The target is a carrier domain-containing protein from Yersiniaceae, possibly one domain of it: MALLSLDALTEIIRHYFISSDKSLPEAFNVDTDLFSSGLLDSLNTVEFVIYLEETLNKEIHIGDFSISAIKNINSVYDSYILEQAEG

The starting binder is a nanobody, numbered sequentially rather than by an antibody scheme: QVQLVESGGGPVEAGGSLRLSCAASGRTSDIKLMAWFRQAPGKEREFLSVLIMKVGITSIADSVKGRFTMSRDPAKITVYLQMNGLKPEDTAVYYCAADTNGGGGYSFDEDAFDDWGQGTQVTVSS

The site takes in the target's N-terminal residues, the helix face from Asp7 to His15, the stretch from Glu54 to Lys58, and a patch around Tyr80. At the start, the binder's CDR2 lies against that helix face and target Thr55, while CDR3 reaches the N-terminus and target Asn57, Lys58 and Tyr80.

All structures and binding effects here are computed, not measured. Each design adds mutations to the template, meaning the best design so far. Mutated residues are always the binder's, and the residues they touch are the target's.

Q: Met34 in CDR1 has no steady target contact, and Gly103 in CDR3 grazes Asn57. What verdict would you give M34I with G103K?

A: Favourable; predicted binding goes up, and this becomes the template. Neither new side chain adds a contact, but the backbones of binder Gly102 and Gly104 now hydrogen-bond to target Asn57. Binder Lys54 also gains target Thr55, while binder Tyr106 leaves target Tyr80. Either mutation may help settle the loop.

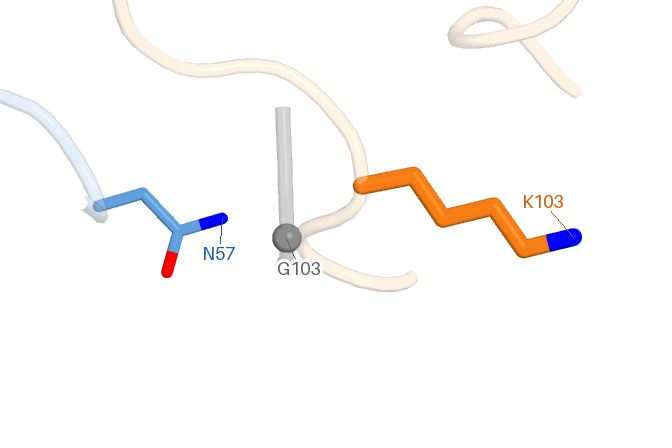
G103K beside target Asn57, with the old side chain gray, the new one orange and the target blue. Here and below, any dashes link polar atoms that lie close in one sampled model; the text counts only contacts that most of the models share.

Q: Gly104 bonds to Asn57 through its backbone, and Gly105 brushes Leu56 and Asn57. Is G104D with G105K an upgrade or a downgrade?

A: A predicted downgrade, so the template stays. Asp104 sits near target Glu59, where the like charges probably repel, and Lys105 finds no steady partner. Binder Tyr106 also loses its backbone bond with target Leu4.

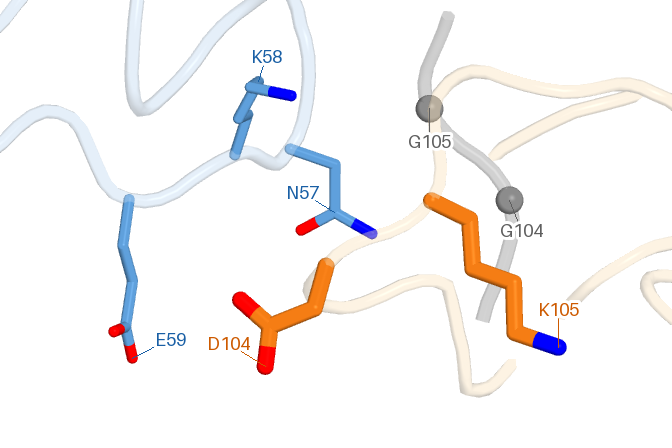
G104D and G105K near target Asn57 and Glu59, with the old binder overlaid on the new pose.

Q: Ile57 in CDR2 rests on Ala8, Glu11 and Ile12. In CDR3, Tyr106 lies against Lys58, Ile81 and Gln84, and Phe108 covers Ala2 to Leu4. Do I57L, Y106E and F108M weaken or strengthen the grip?

A: They greatly weaken the predicted grip, and no reliable pose emerges. Removing both aromatic rings is a plausible cause, though no mutation is isolated.

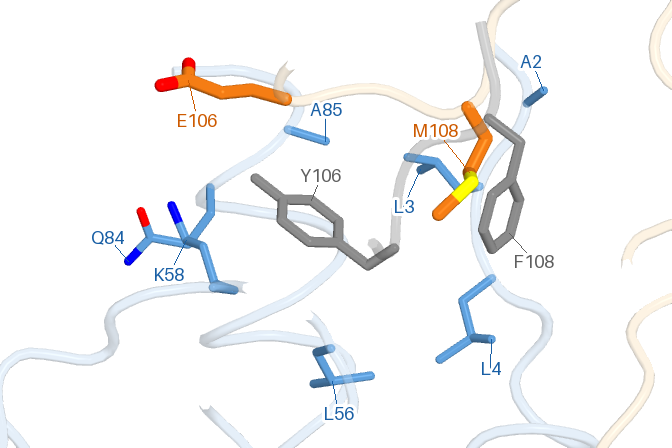
Y106E and F108M on the template's pose, near target Leu3, Leu4 and Lys58.

Q: Gly102 bonds to Asn57, Gly105 skims Leu56 and Asn57, and Tyr106 pairs its backbone with Leu4. Are G102L, G105S and Y106D likely to reinforce the interaction?

A: No, it is predicted to be badly undermined, with no dependable placement. The loop may need its flexible glycines, and a short aspartate probably cannot replace the tyrosine's packing.

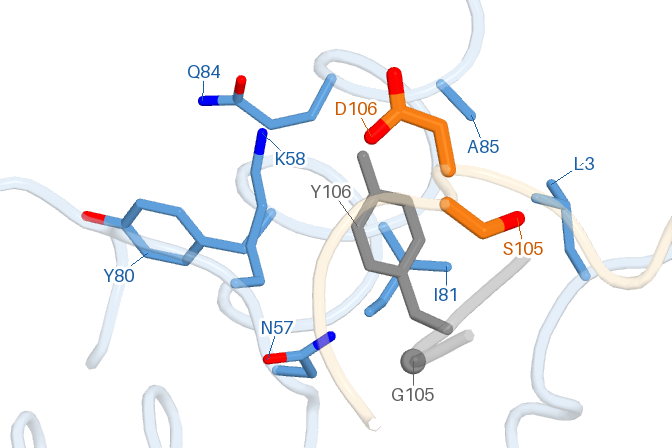
Y106D and G105S on the template's pose, near target Asn57, Lys58 and Ile81.

Q: In CDR2, Lys54 leans on Glu54 and Thr55, and Thr58 grazes Ala8; Gly105 lies by Leu56. Is a design with K54N, T58M and G105V stronger or weaker than the template?

A: Much weaker, by prediction, and its pose is uncertain. A branched valine may fit poorly at 105, though losing the lysine could also matter.

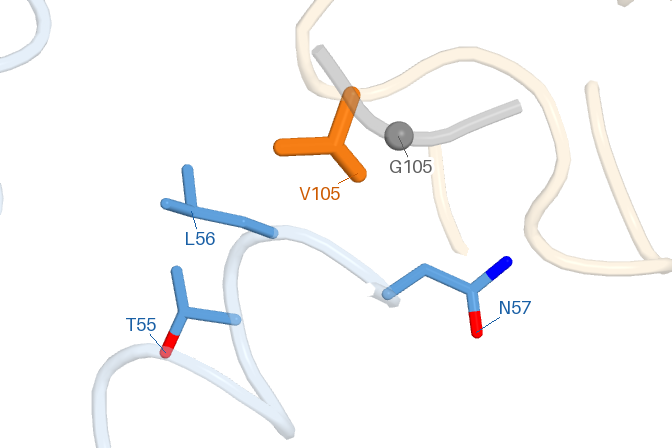
G105V beside target Thr55, Leu56 and Asn57.

Q: Tyr106 and Phe108 make backbone bonds with Leu4 and Ala2, while Ser107 lightly touches Ala2 and Leu3. What is your verdict on Y106N, S107G and F108Q?

A: Very unfavourable; predicted binding drops and no clear pose remains. Backbone pairing probably needs support from side-chain packing, and an added glycine may loosen the segment further.

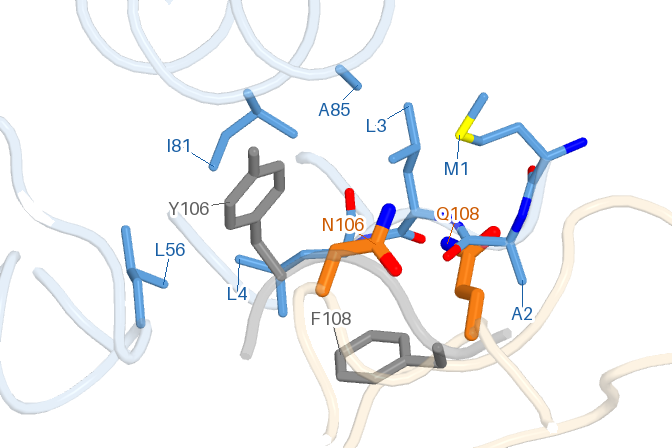
Y106N and F108Q on the template's pose, near target Ala2, Leu4 and Ile81.

Q: Lys54 contacts Glu54 and Thr55, Thr58 just reaches Ala8, and Gly104 bonds to Asn57. Do K54P, T58P and G104F make an upgrade or a downgrade?

A: A steep predicted downgrade, without a trustworthy pose. Proline restricts the backbone and could distort CDR2, while phenylalanine could disturb the CDR3 turn.

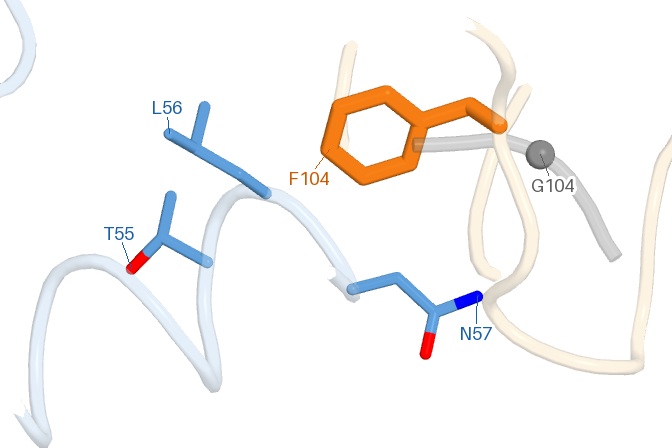
G104F on the template's pose, beside target Thr55, Leu56 and Asn57.

Q: Ile52 in CDR2 brushes Leu4, Ile12 and Thr55, and Tyr106 rests on Lys58, Ile81 and Gln84. Would I52V with Y106K loosen or tighten the grip?

A: It loosens the modelled grip greatly, leaving the pose unresolved. Lysine lacks the ring's flat surface and may be repelled by target Lys58; the smaller valine may also leave a gap.

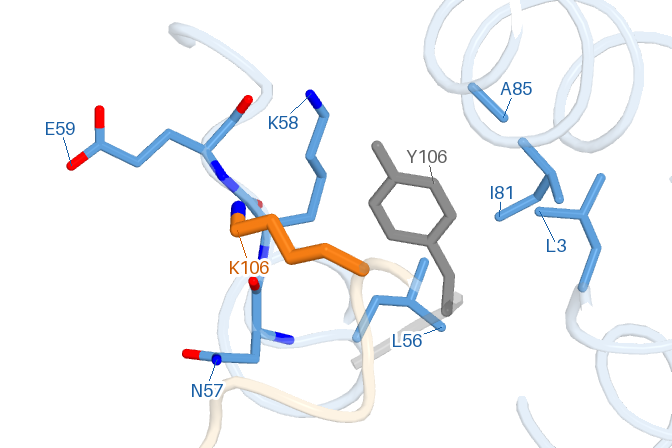
Y106K on the template's pose, near target Leu56, Lys58 and Ile81.

Q: Ile57 sits on Ala8, Glu11 and Ile12, while Lys103 and Gly105 both skim Asn57. Is the interaction likely to be reinforced by I57V, K103Y and G105P?

A: No, the prediction is far poorer. Val57 and Tyr103 keep the old contacts, but Pro105 has no steady partner, and the backbone bonds from binder Gly104 to target Asn57 and binder Tyr106 to target Leu4 disappear. Those flanking losses suggest that proline bends the loop out of register.

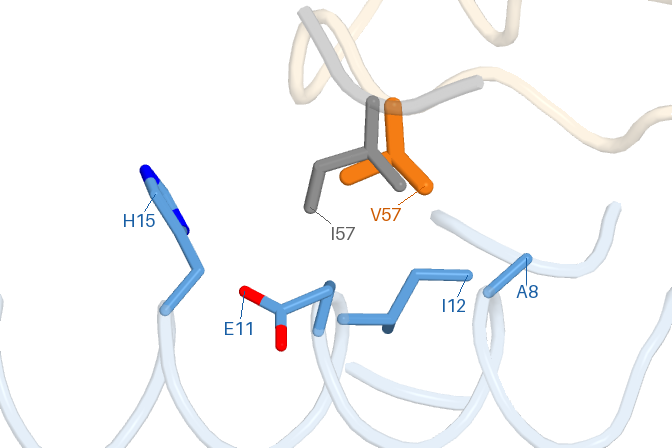
I57V against target Ala8, Glu11, Ile12 and His15.

Q: Lys54 lies against Glu54 and Thr55, and Phe108 against Ala2, Leu3 and Leu4. Does K54H with F108Y give a stronger or weaker binder?

A: A far weaker one, as computed. His54 keeps only Thr55, and Tyr108 stops packing against Ala2, though their backbone bond survives. Binder Asp109 gains contacts with target Met1 and Ala2. These modest shifts hardly explain so large a drop; losing positive charge near target Glu54 may contribute.

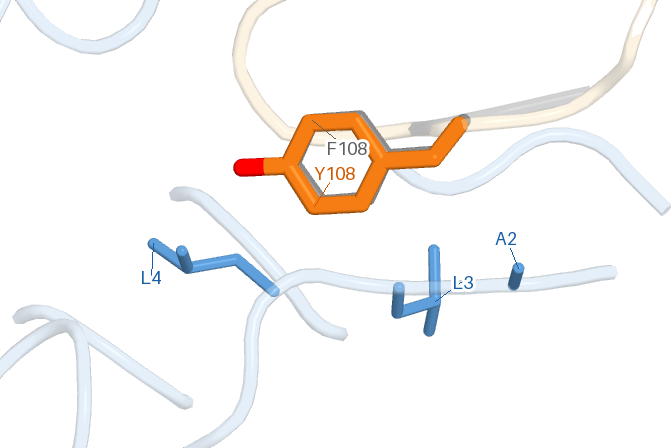
F108Y beside target Ala2, Leu3 and Leu4.

Q: Thr58 grazes Ala8, its neighbour Ser59 hydrogen-bonds to Ser5, and Gly105 brushes Leu56 and Asn57. How would you judge T58I, S59I and G105N?

A: Strongly unfavourable for predicted binding, with no reliable pose. Isoleucine has no hydroxyl to keep the serine's bonds, a likely cost alongside the lost glycine.

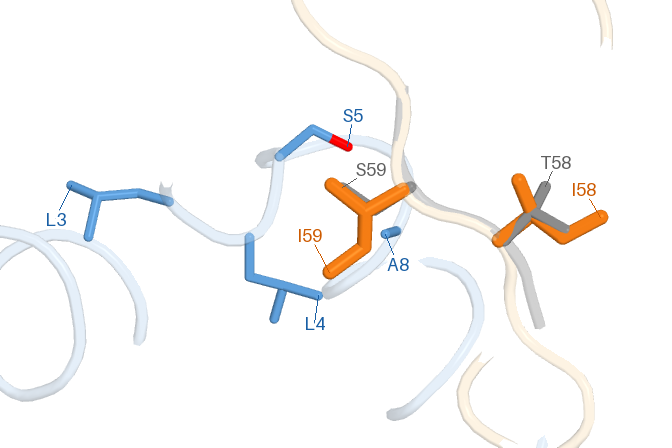
S59I and T58I on the template's pose, near target Ser5 and Ala8.

Q: Ile57 meets Ala8, Glu11 and Ile12, and the Gly104 backbone holds Asn57. Is I57L with G104P an upgrade or a downgrade?

A: A large predicted downgrade, and the binder cannot be placed with confidence. Proline may forbid the turn that glycine allows, or leucine's different branching may suit the helix less well.

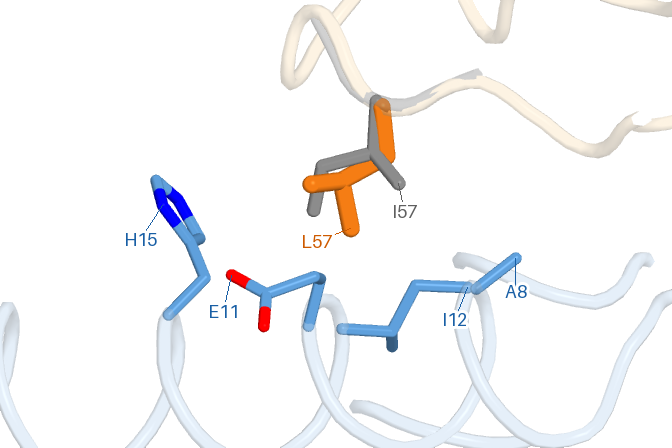
I57L on the template's pose, against target Ala8, Glu11 and Ile12.

Q: Thr58 makes only glancing contact with Ala8, as Lys103 does with Asn57. Do T58P and K103R weaken or strengthen the grip?

A: Neither; the predicted grip is essentially unchanged, and the template stays. Pro58 and Arg103 keep the same light contacts, so both positions seem tolerant. The earlier loss involving T58P therefore more likely comes from K54P or G104F.

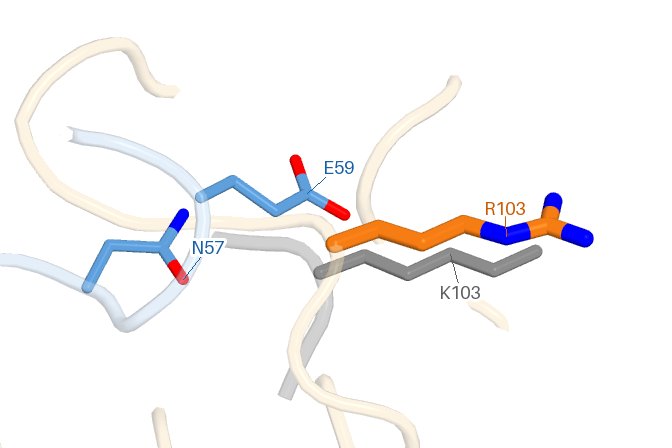
K103R near target Asn57 and Glu59.

Q: Tyr106 contacts Lys58, Ile81 and Gln84, Ser107 skims Ala2 and Leu3, and Phe108 covers Ala2 to Leu4. Should Y106K, S107W and F108Q reinforce the interaction?

A: No, it is severely undermined in the prediction, with no settled pose. A new ring at 107 apparently cannot make up for those removed on either side.

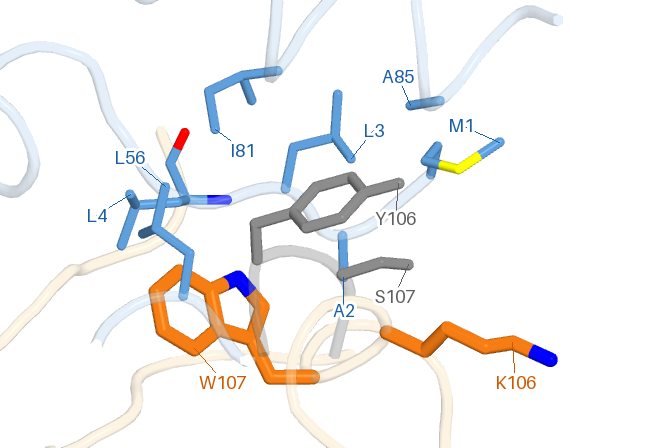
Y106K and S107W on the template's pose, near target Ala2, Leu3 and Ile81.

Q: Leu33 in CDR1 and Asn101 in CDR3 have no steady target contact, and Ser107 just reaches Ala2 and Leu3. Is a design with L33N, N101R and S107N stronger or weaker than the template?

A: Stronger, by prediction, and it becomes the template. Asn107 packs against Leu3, while Asn33 and Arg101 remain without steady partners. Binder Tyr106 gains a backbone bond with target Leu56, although binder Val55 and Phe108 lose some packing. CDR3 may be better seated, but no single mutation can take the credit.

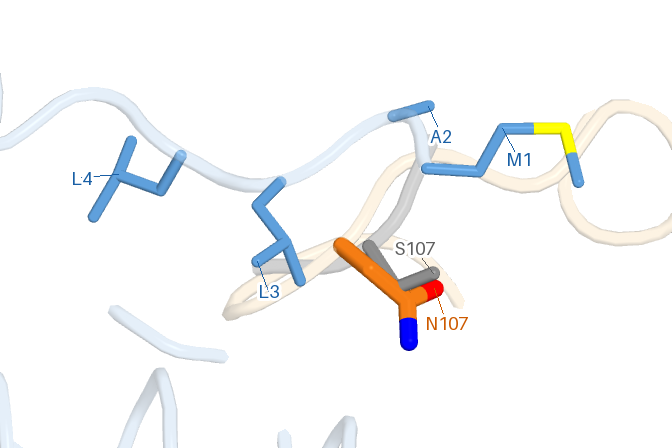
S107N beside target Met1 to Leu4.

Q: Gly56 in CDR2 has no steady partner, Ile57 rests on Ala8, Glu11 and Ile12, and Tyr106 now leans on Lys58 and Gln84. What verdict would you give G56N, I57V and Y106R?

A: Favourable; predicted binding rises, and all three enter the template. Arg106 keeps the backbone bonds with Leu4 and Leu56, packs against Leu3, Ile81 and Glu83, hydrogen-bonds to the Ile81 backbone and forms a salt bridge with Glu83. Contacts at binder positions 56 and 57 are unchanged, so arginine is the likeliest contributor, though it is not isolated. Both lysine designs fare badly, hinting that the broad guanidinium group matters beyond its charge.

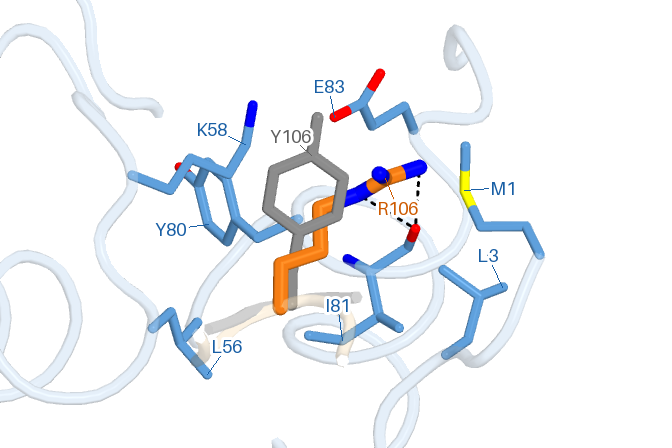
Y106R among target Leu3, Leu56, Ile81 and Glu83.

Q: The Lys103 backbone now bonds to Asn57, Gly104 grazes that residue, and Arg106 pairs with Glu83. Are K103S, G104F and R106Y an upgrade or a downgrade?

A: A major predicted downgrade. Ser103 keeps the backbone bond, and Phe104 only brushes Leu56 and Asn57. Tyr106 returns to Lys58 and Gln84, giving up the salt bridge and the Leu56 bond. Those losses probably matter, and the ring at 104 may strain the loop.

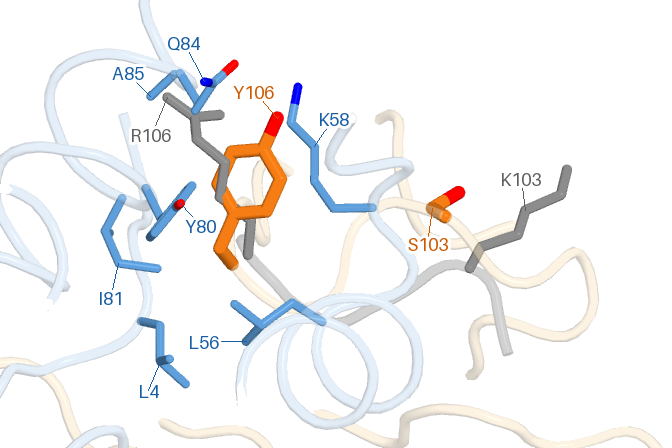
R106Y and K103S with target Leu56, Lys58, Ile81 and Gln84.

Q: Gly105 lightly touches Leu4 and Thr55 to Asn57, while Arg106 engages Leu3, Ile81 and Glu83. Does G105M with R106F weaken or strengthen the grip?

A: It sharply weakens the expected grip. Met105 packs along Thr55 to Asn57, but Phe106 has only the Leu4 backbone bond and contact with Lys58. Added hydrophobic packing seems a poor exchange for arginine's polar bonds.

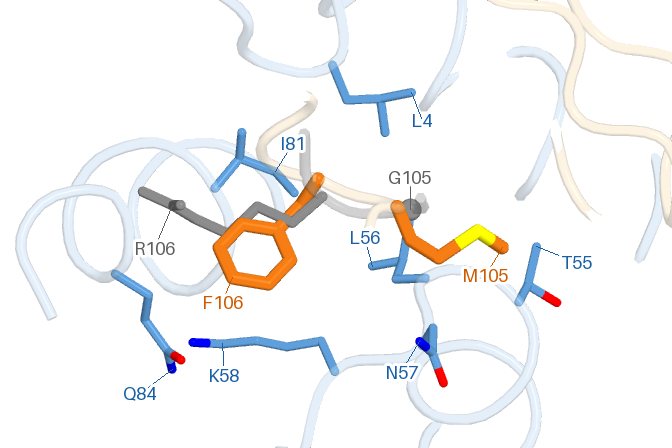
R106F and G105M near target Thr55 to Lys58.

Q: Gly104 skims Asn57, and Gly105 brushes Leu4 and Thr55 to Asn57. Is the interaction likely to be reinforced by G104N with G105S?

A: No, predicted binding falls a long way. Asn104 makes only light contact, while Ser105 bonds to Asn57 and the Leu56 backbone. However, binder Lys103 loses its bond to target Asn57, and binder Arg106 loses target Leu3 and Leu56. The new bonds appear to displace more useful ones.

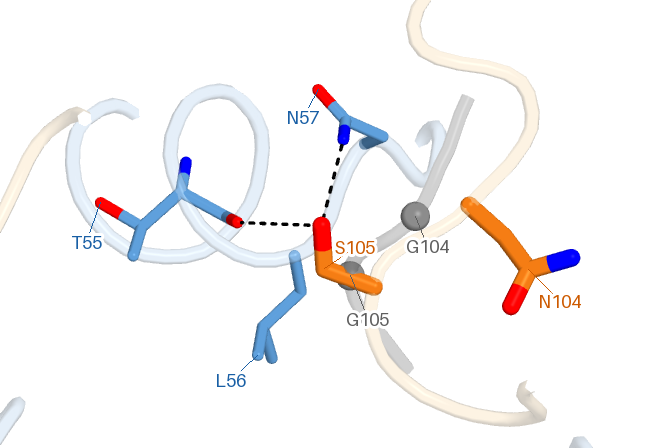
G105S and G104N beside target Thr55, Leu56 and Asn57.

The best design overall carries L33N, M34I, G56N, I57V, N101R, G103K, Y106R and S107N. It has a confidently modelled interface and is predicted to bind far better than the start: QVQLVESGGGPVEAGGSLRLSCAASGRTSDIKNIAWFRQAPGKEREFLSVLIMKVNVTSIADSVKGRFTMSRDPAKITVYLQMNGLKPEDTAVYYCAADTRGKGGRNFDEDAFDDWGQGTQVTVSS

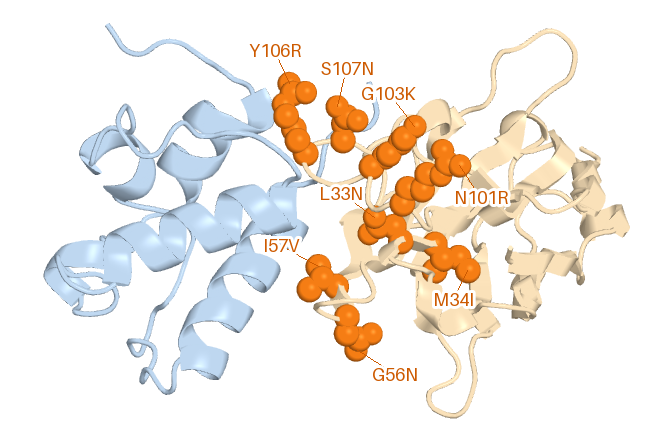
The final complex, with the target pale blue, the binder pale orange and the changed side chains as orange spheres.

The predictions favour a CDR3 whose backbone hydrogen-bonds to target Ala2, Leu4, Leu56 and Asn57. On that backbone, they favour arginine at 106 reaching target Ile81 and Glu83, asparagine at 107 against target Leu3, and phenylalanine at 108 on target Leu4.

In CDR2, they favour compact hydrophobic side chains, with Val55 on target His15 and valine or isoleucine at 57 on target Ala8, Glu11 and Ile12, plus a serine at 59 for target Ser5. Framework Phe47 and Lys65, never varied, add packing on target Ala2 and a salt bridge with target Asp7.

Binder positions 58 and 103 tolerate some change. By contrast, every design that replaces binder Lys54, Gly104, Gly105 or Phe108 is predicted to bind less well, although each carries several mutations. The predictions therefore favour keeping those residues, avoiding acidic side chains near target Glu59, and passing up new contacts that cost the loop its existing backbone bonds.